Target, a bacterial DUF5615 domain-containing protein: MKFKLDENFGTRTQEIFRAAGHDIQTVRSQELQGCLDRNLYEVCCKEQRCLITLDLDFADVISFPPCSASGIVVIRIPRNPGFALLEQLVLQFLQLLTQMPVEKKLWIVEVGRIRIHQSEAGK

Starting nanobody, numbered sequentially along the chain: EVQLVESGGGLVQPGGSLRLSCAASGGTISTGAVGWFRQAPGKEREFVAAILLINGILAYADSVKGRFTISADNSKNTAYLQMNSLKPEDTAVYYCAKFNGKDSEDWGQGTLVTVSS

The predicted pose of the binder on its target:
């Protein structure tokens, strides 16, 4: 699947996605660091990439409709993130993705559960 | 092919609780994922909850956050949906589904849940 990873996802996390067979790009490699959230969302829509981010602003489905994108995934980590916890949550996301689609949905990945928002399709 | 039979639906008052069961036969639920979906009259079927059976990863729709709990008992080949603090908006036919990757899914017949005073 095609993903866009925000600046918070380092090399080891990127390798986890690639080892699972996914096509990833990062905001770092495209010089999008520090751009407005609207611009990043629009790039993901144009490139048909699911956005992977730590920024909860993207969970606003009115501002950033997942149905117009290939999906949005927000990973929620505590204020003092250990690298191991981020990798664990990424693995949890990828494991559920093997069974259920993320396309056009908002997934919020938390410790202990994944929350899924689906807007009604075909308005 | 796994056959799924839902049970436990019925009429319940707002604020009440109900436990749905999804008994599987003709195959095991111990692999892949089991999910619950619901469809209210005139609406599209929507996701409610899922459990990934090999490691217990849980997923929930935002609309049921904190009120519903999915679980599974592999020894009974059965999945469950515990529904608490029920609201009239939860009125729907509830379907169980077994997913064996994105290419294969089995569905139950559905069980009606009505939340009304």

All structures and effects on binding described here were computed, and none was measured in an experiment.

## Trial 1: A59G

The starting nanobody served as the reference, the design against which a variant was compared. Its A59, in CDR2, packed against I114 and I116 on a target strand and was mutated to glycine.

The mutation was predicted to impair binding severely, and it was discarded. The variant could not be placed reliably on the target. Glycine removes the methyl group that met those isoleucines and makes the backbone more flexible. Both effects may have mattered, since binder L58 and Y60 on either side formed backbone hydrogen bonds with the same strand.

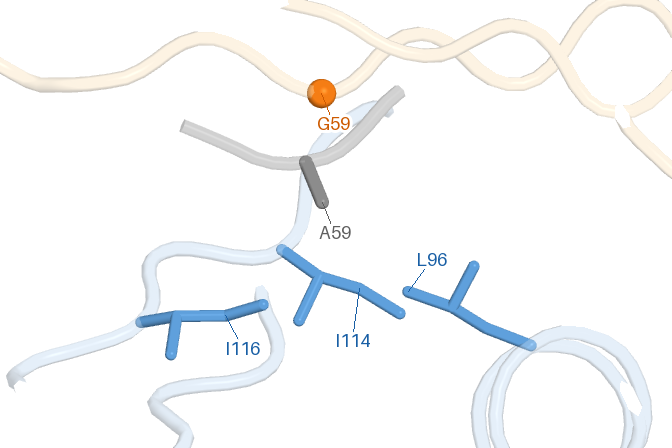
A59G beside target L96, I114 and I116, with the old side chain in gray, the new one in orange and target residues in blue. The close-ups each come from a single predicted structure, whose polar contacts are dashed; the text goes by what most predictions agree on, which may be fewer bonds.

## Trial 2: I54S

Binder I54, a CDR2 residue with no persistent target contact, was replaced by the smaller, polar serine.

Binding was predicted to be impaired, and the reference was unchanged. No dependable binding geometry emerged. Because the isoleucine had no steady partner, the contacts did not explain the loss, although an indirect effect on the shape of this CDR2 loop was possible.

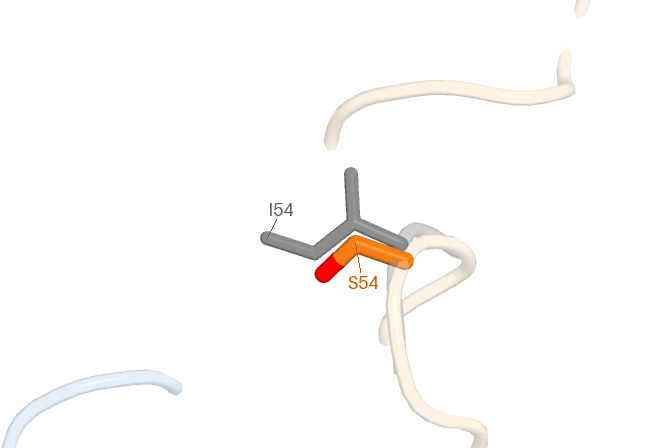
I54S, with no target residue near enough to be drawn.

## Trial 3: G32E, A33L, L58I and K102M

In the binder's CDR1, G32 grazed target Q99 and A33 packed against it, and both received larger side chains. L58 in CDR2, which formed a backbone hydrogen bond with target I114, became isoleucine. K102 in CDR3, in marginal contact with target T98, became methionine.

Together, the mutations were predicted to impair binding greatly, and none was kept. The position of the variant on the target was uncertain. Glutamate and leucine may have crowded target Q99, but the loss could not be assigned to any one change.

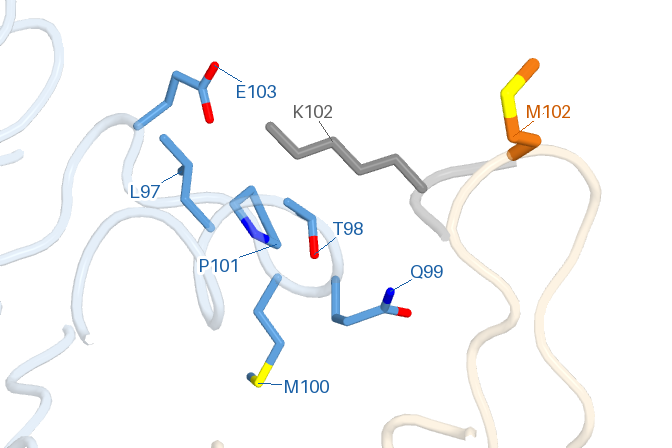
K102M near target L97, T98, Q99 and M100, with the variant overlaid on the reference pose.

## Trial 4: A59M

Binder A59, whose methyl group rested on target I114 and I116, was mutated to methionine, a longer and more flexible hydrophobic residue.

A large impairment of binding was predicted, so alanine was retained. The calculation gave no reliable arrangement of the complex. Taken with A59G, the result suggested a closely fitted site. Methionine was probably too large to lie between the paired backbones and the target's hydrophobic surface, whereas glycine supplied too little packing or rigidity.

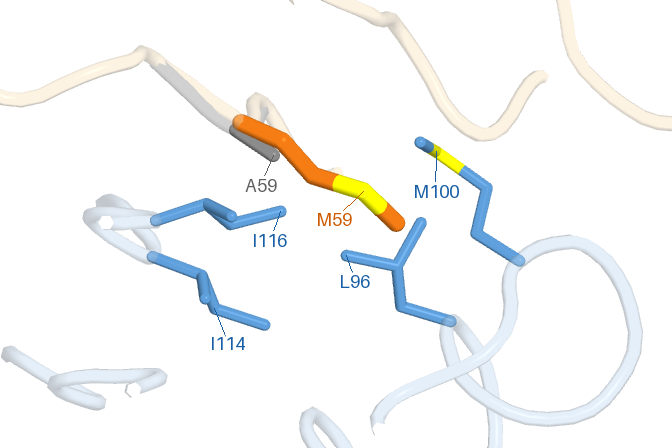
A59M among target L96, M100, I114 and I116, with the variant superimposed on the reference pose.

## Trial 5: T28S, L52I, N55S and I57L

Binder T28, in CDR1, had no steady target contact. The other mutated residues lay in CDR2 and faced a target helix: L52 packed against Q95 and Q99, N55 hydrogen-bonded to Q95, and I57 packed against Q92 and Q95. Each substitution preserved the polar or hydrophobic character of its position.

The combination was predicted to improve binding and became the reference. Binder S28 remained free of steady contacts, I52 packed against target Q95 and L96, and S55 kept the hydrogen bond to target Q95. Binder L57 retained target Q92 and now also reached G112, R113 and I114. In addition, binder L58 gained a backbone hydrogen bond with target G112, while binder A59 lost its packing against target I116.

The reshaped CDR2 thus bridged the helix and the strand and extended the backbone pairing. This plausibly accounted for the gain, although the trial did not separate the contributions of the mutations.

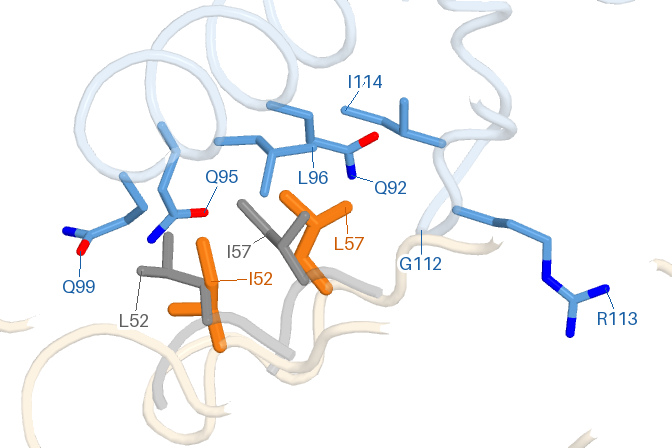
I57L and L52I with target Q92, Q95, L96, Q99, G112, R113 and I114.

## Trial 6: G56Y

Binder G56, between S55 and L57 in CDR2, made only glancing contact with target G112. It was mutated to tyrosine.

This change was predicted to impair binding and was not adopted. Y56 likewise only brushed target G112, so the aromatic ring added no substantial packing. Glycine can adopt backbone angles that are unfavorable for other residues, and the turn of CDR2 may have depended on that freedom.

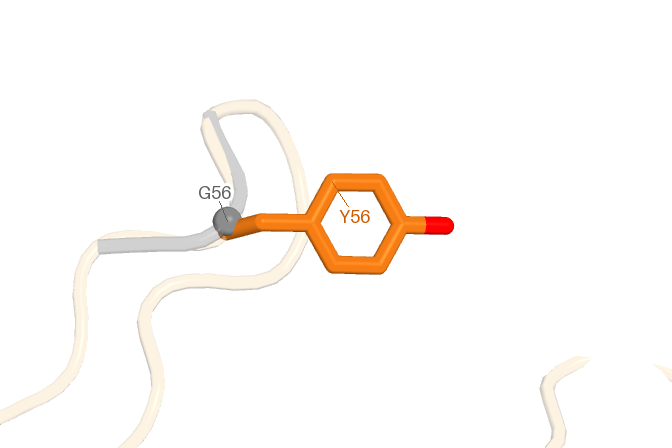
G56Y, shown without target residues because none lay close enough.

## Trial 7: I52S, I54H, S55I and G101T

In the binder's CDR2, I52 packed against target Q95 and L96, I54 lightly touched Q95, and S55 hydrogen-bonded to it. They became serine, histidine and isoleucine, respectively. Binder G101 in CDR3, whose backbone hydrogen-bonded to target Q99, became threonine.

Predicted binding was strongly impaired, and the set was rejected. The variant had no well-defined placement on the target. I52S removed a hydrophobic side chain from a packing site, and S55I removed a hydroxyl from a hydrogen-bonding site. Either could have contributed, as could the other mutations, but their effects were not isolated.

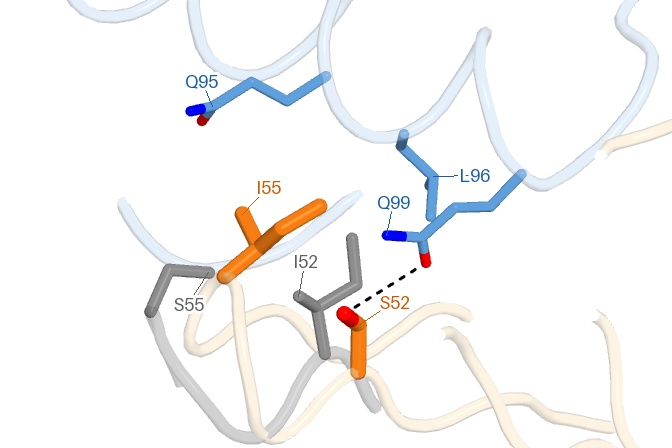
I52S and S55I next to target Q95, L96 and Q99.

## Trial 8: L58E

Binder L58, in CDR2, engaged target G112 and I114 through backbone hydrogen bonds. Its hydrophobic side chain was exchanged for negatively charged glutamate.

The mutation was predicted to impair binding markedly, and leucine stayed. E58 preserved the backbone bonds and formed a salt bridge with target R113, but the nanobody shifted on the target. The new charge pair may have come at the expense of the fit elsewhere. An exposed salt bridge also often contributes little, because both charges must give up favorable interactions with water.

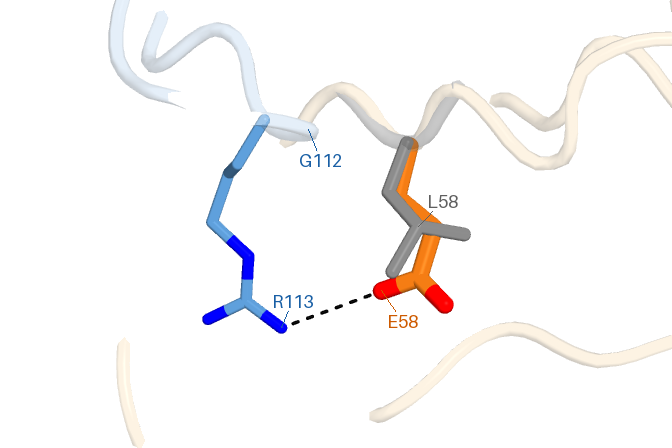
L58E alongside target G112 and R113.

## Trial 9: S55N

Binder S55, hydrogen-bonded to target Q95 from CDR2, was returned to the asparagine of the starting sequence.

The reversion was predicted to impair binding sharply, so serine was kept. No trustworthy model of the complex was obtained. Asparagine had bonded to target Q95 in the starting design, which made a simple lack of hydrogen-bonding ability an unlikely cause. More probably, the shorter serine suited the spacing of the loop once binder I52 and L57 were present.

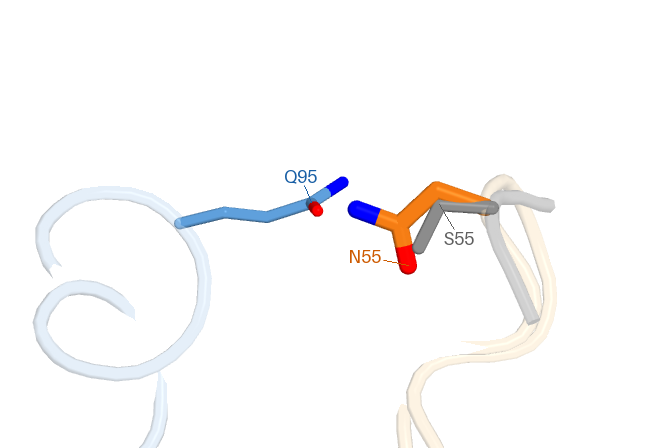
S55N near target Q95, with the variant laid over the reference pose.

## Trial 10: I54S

The mutation from trial 2 was now made in the CDR2 containing I52, S55 and L57. In this reference, binder I54 lay in slight contact with target Q95.

Here I54S was predicted to improve binding, and the variant became the reference. S54 still only grazed target Q95, so no new contact explained the gain. A small polar residue may have suited this peripheral position in the remodeled loop. The opposite result in the starting design indicated that the effect depended on the surrounding sequence.

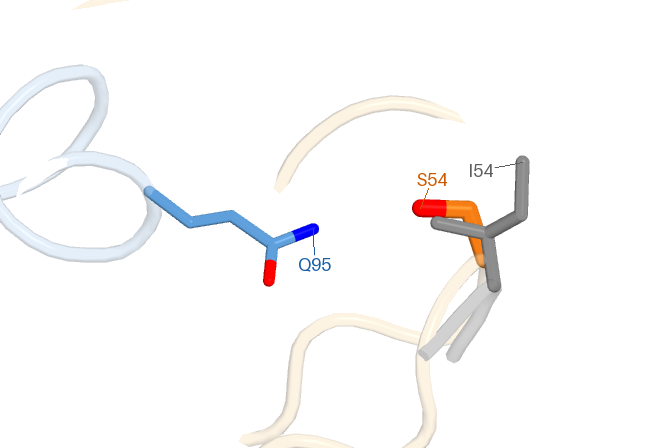
I54S beside target Q95.

## Trial 11: E105Q

Binder E105, in CDR3, had no persistent contact with the target. Mutation to glutamine removed its negative charge while leaving its size nearly unchanged.

An improvement in binding was predicted, and Q105 was carried forward in the new reference. The glutamine made no steady target contact either. Any benefit was therefore presumably indirect, perhaps through longer-range electrostatics or the conformation of CDR3.

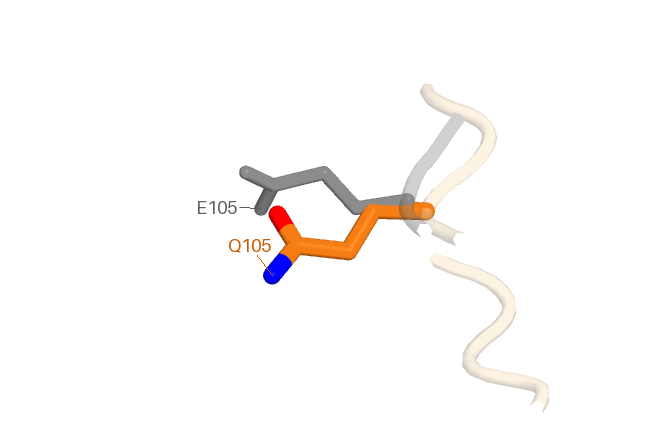
E105Q, with no target residue within drawing distance.

## Trial 12: G32D, L57V, A59R and N100Y

Binder G32 in CDR1 and N100 in CDR3 each made marginal contact with target Q99, and became aspartate and tyrosine. In CDR2, L57 packed against target Q92, G112, R113 and I114 and was shortened to valine. Binder A59, which now rested on target L96, became arginine.

These mutations were predicted to impair binding severely and were all discarded. The variant could not be positioned with confidence. A long, charged residue at binder position 59 seemed a poor match for a site that had not tolerated methionine, and valine may have lacked the reach of L57. Neither explanation was tested separately.

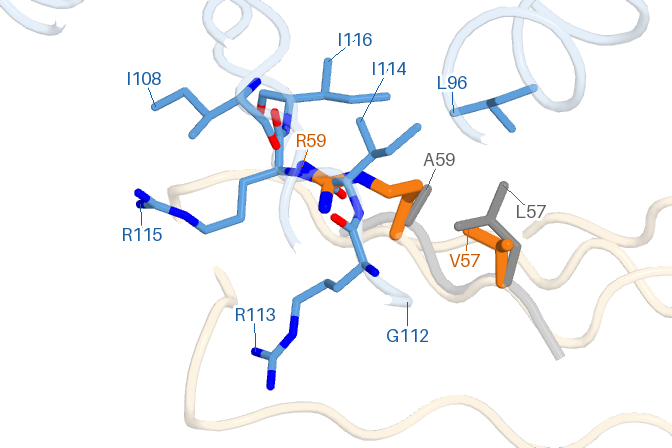
L57V and A59R near target L96 and G112 through I116, with the variant overlaid on the reference pose.

## Trial 13: F99I

Binder F99, in CDR3, packed against target Q99. Its aromatic ring was replaced by the branched aliphatic side chain of isoleucine.

Predicted binding was essentially unchanged, and the reference kept phenylalanine. I99 also packed against target Q99, and binder L57 picked up a contact with target Q95. The position apparently did not require an aromatic ring, since another sizable hydrophobic residue served about equally well.

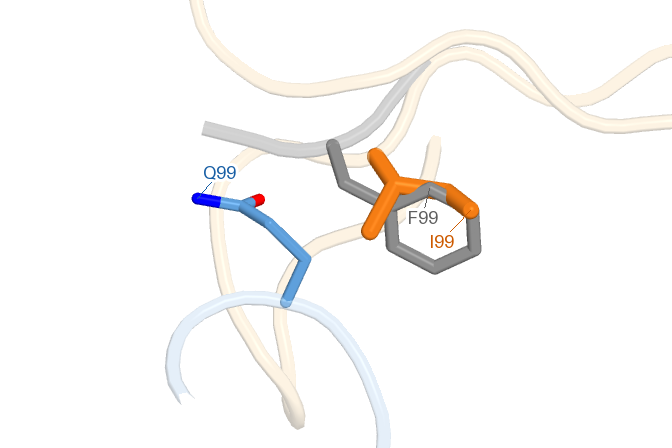
F99I against target Q99.

## Trial 14: K102Y

In the reference, binder K102 in CDR3 packed against target L97 and formed a backbone hydrogen bond with target T98, at the end of the helix. It was mutated to tyrosine.

Binding was predicted to be greatly impaired, and lysine was retained. Y102 hydrogen-bonded to the backbone of target L97 and M100 and packed against target Q99, M100 and P101. However, the backbone bond to T98 and the packing on L97 disappeared, and binder L57 lost its contact with target R113. Accommodating the ring may have disturbed the fit of both CDR3 and CDR2 by more than the new contacts could repay.

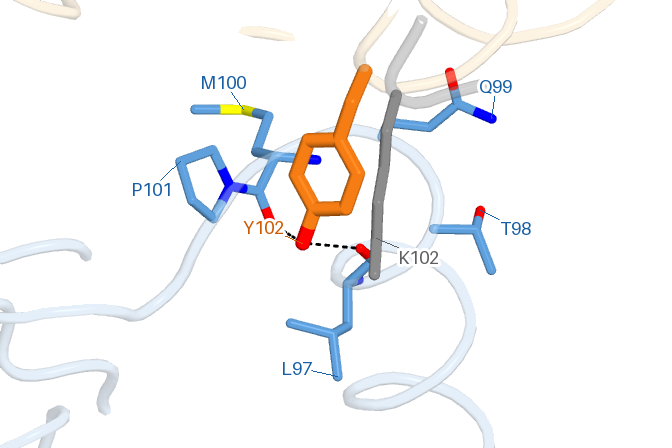
K102Y with target L97, T98, Q99, M100 and P101.

## Trial 15: S104D

Binder S104, a CDR3 residue without a steady target partner, was mutated to aspartate, introducing a negative charge.

The mutation was predicted to impair binding substantially and was dropped. D104 made no steady target contact, and the only difference was added packing of binder A59 against target I114, which did not account for the loss. Together with E105Q, the result suggested that negative charge was unfavorable in this part of CDR3, although the mechanism remained unclear.

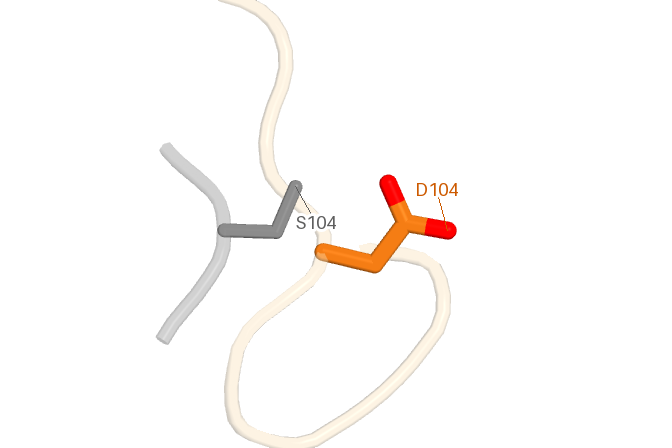
S104D, with no target residue close enough to appear.

## Trial 16: L53V

Binder L53 lay next to I52 in CDR2 but did not persistently touch the target. It was replaced by the shorter, beta-branched valine.

A large impairment of binding was predicted, and the reference stood. V53 also lacked steady target contacts. Elsewhere, binder A59 gained packing against target I114, while binder L57 lost its packing against target R113. Leucine may have supported the shape of CDR2 from within the nanobody, though these small contact changes did not explain the size of the effect.

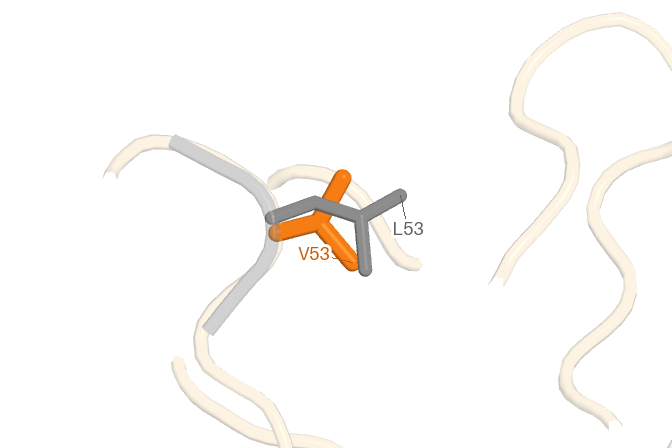
L53V, drawn without target residues as none was nearby.

## Trial 17: A33H, S55A, L57F and L58K

Binder A33 in CDR1, packed against target Q99, became histidine. In CDR2, S55 hydrogen-bonded to target Q95, L57 packed against target Q92 and G112 through I114, and L58 paired through its backbone with target G112 and I114. These became alanine, phenylalanine and lysine, respectively.

The combination was predicted to impair binding strongly and was not retained. No reliable bound orientation was found. Possible causes included crowding by the new rings, loss of the serine hydroxyl, and repulsion between binder K58 and target R113, but the trial could not distinguish among them.

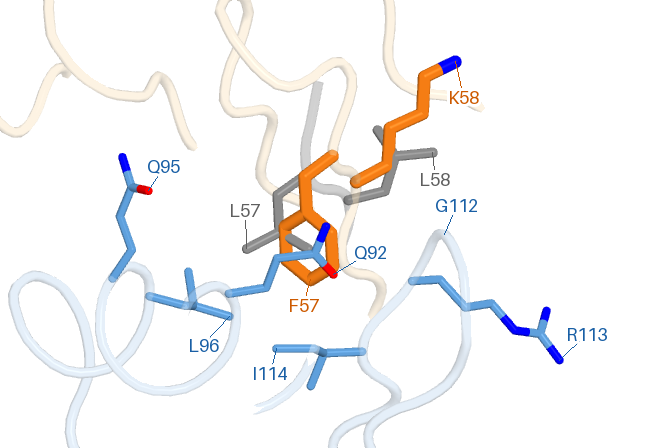
L57F and L58K near target Q92, Q95, L96, G112, R113 and I114.

## Resulting design

The best design was the reference established in trial 11, carrying T28S, L52I, I54S, N55S, I57L and E105Q. It was predicted to bind far better than the starting nanobody, and its interface was modeled with confidence.

Final sequence: EVQLVESGGGLVQPGGSLRLSCAASGGSISTGAVGWFRQAPGKEREFVAAIILSSGLLAYADSVKGRFTISADNSKNTAYLQMNSLKPEDTAVYYCAKFNGKDSQDWGQGTLVTVSS

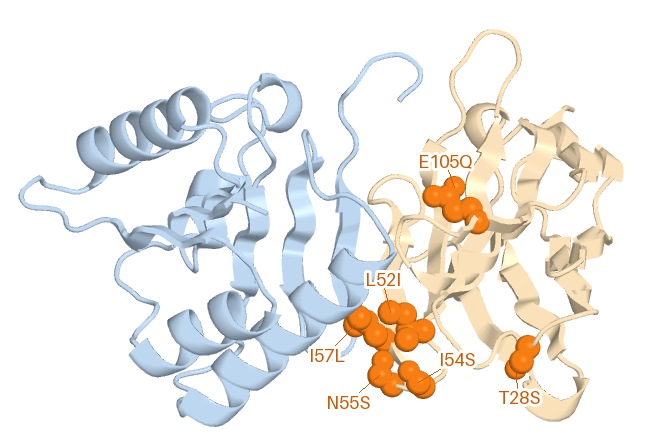
The final complex, with the target in pale blue, the binder in pale orange and side chains that differ from the start as orange spheres.

## What the predictions favored

The predictions favored a binder that paired its backbone with the target's G112–I116 segment while covering the adjacent helix. Binder L58 hydrogen-bonded to target G112 and I114, Y60 to I114 and I116, and D62 to I116. D62 also formed a salt bridge with target R115, against which binder K65 packed despite their like charges. Binder F47 packed against target M100 and I116 and made a backbone hydrogen bond to Q118. These framework residues were never mutated, so their side-chain requirements remained untested.

In CDR2, the favored arrangement had hydrophobic I52 against target Q95 and L96, a short hydrogen-bonding serine at 55 for Q95, and L57 spanning the target's helix and strand. Alanine at 59 was preferred to both glycine and methionine. Leucine at 53 and 58 and glycine at 56 each outperformed the single substitution tried, while serine at 54 was favored only in the remodeled loop.

Around target Q99, the best design used the small A33, the backbone of G101, and phenylalanine at 99, where isoleucine did about as well. Binder K102 held the end of the helix at target L97 and T98.

The predictions argued against bulky residues at binder positions 56, 59 and 102, and against acidic residues at 58, 104 and 105. They also gave no support to pursuing a new salt bridge or extra packing when it disturbed the existing fit between the binder's loops and the target's helix and strand.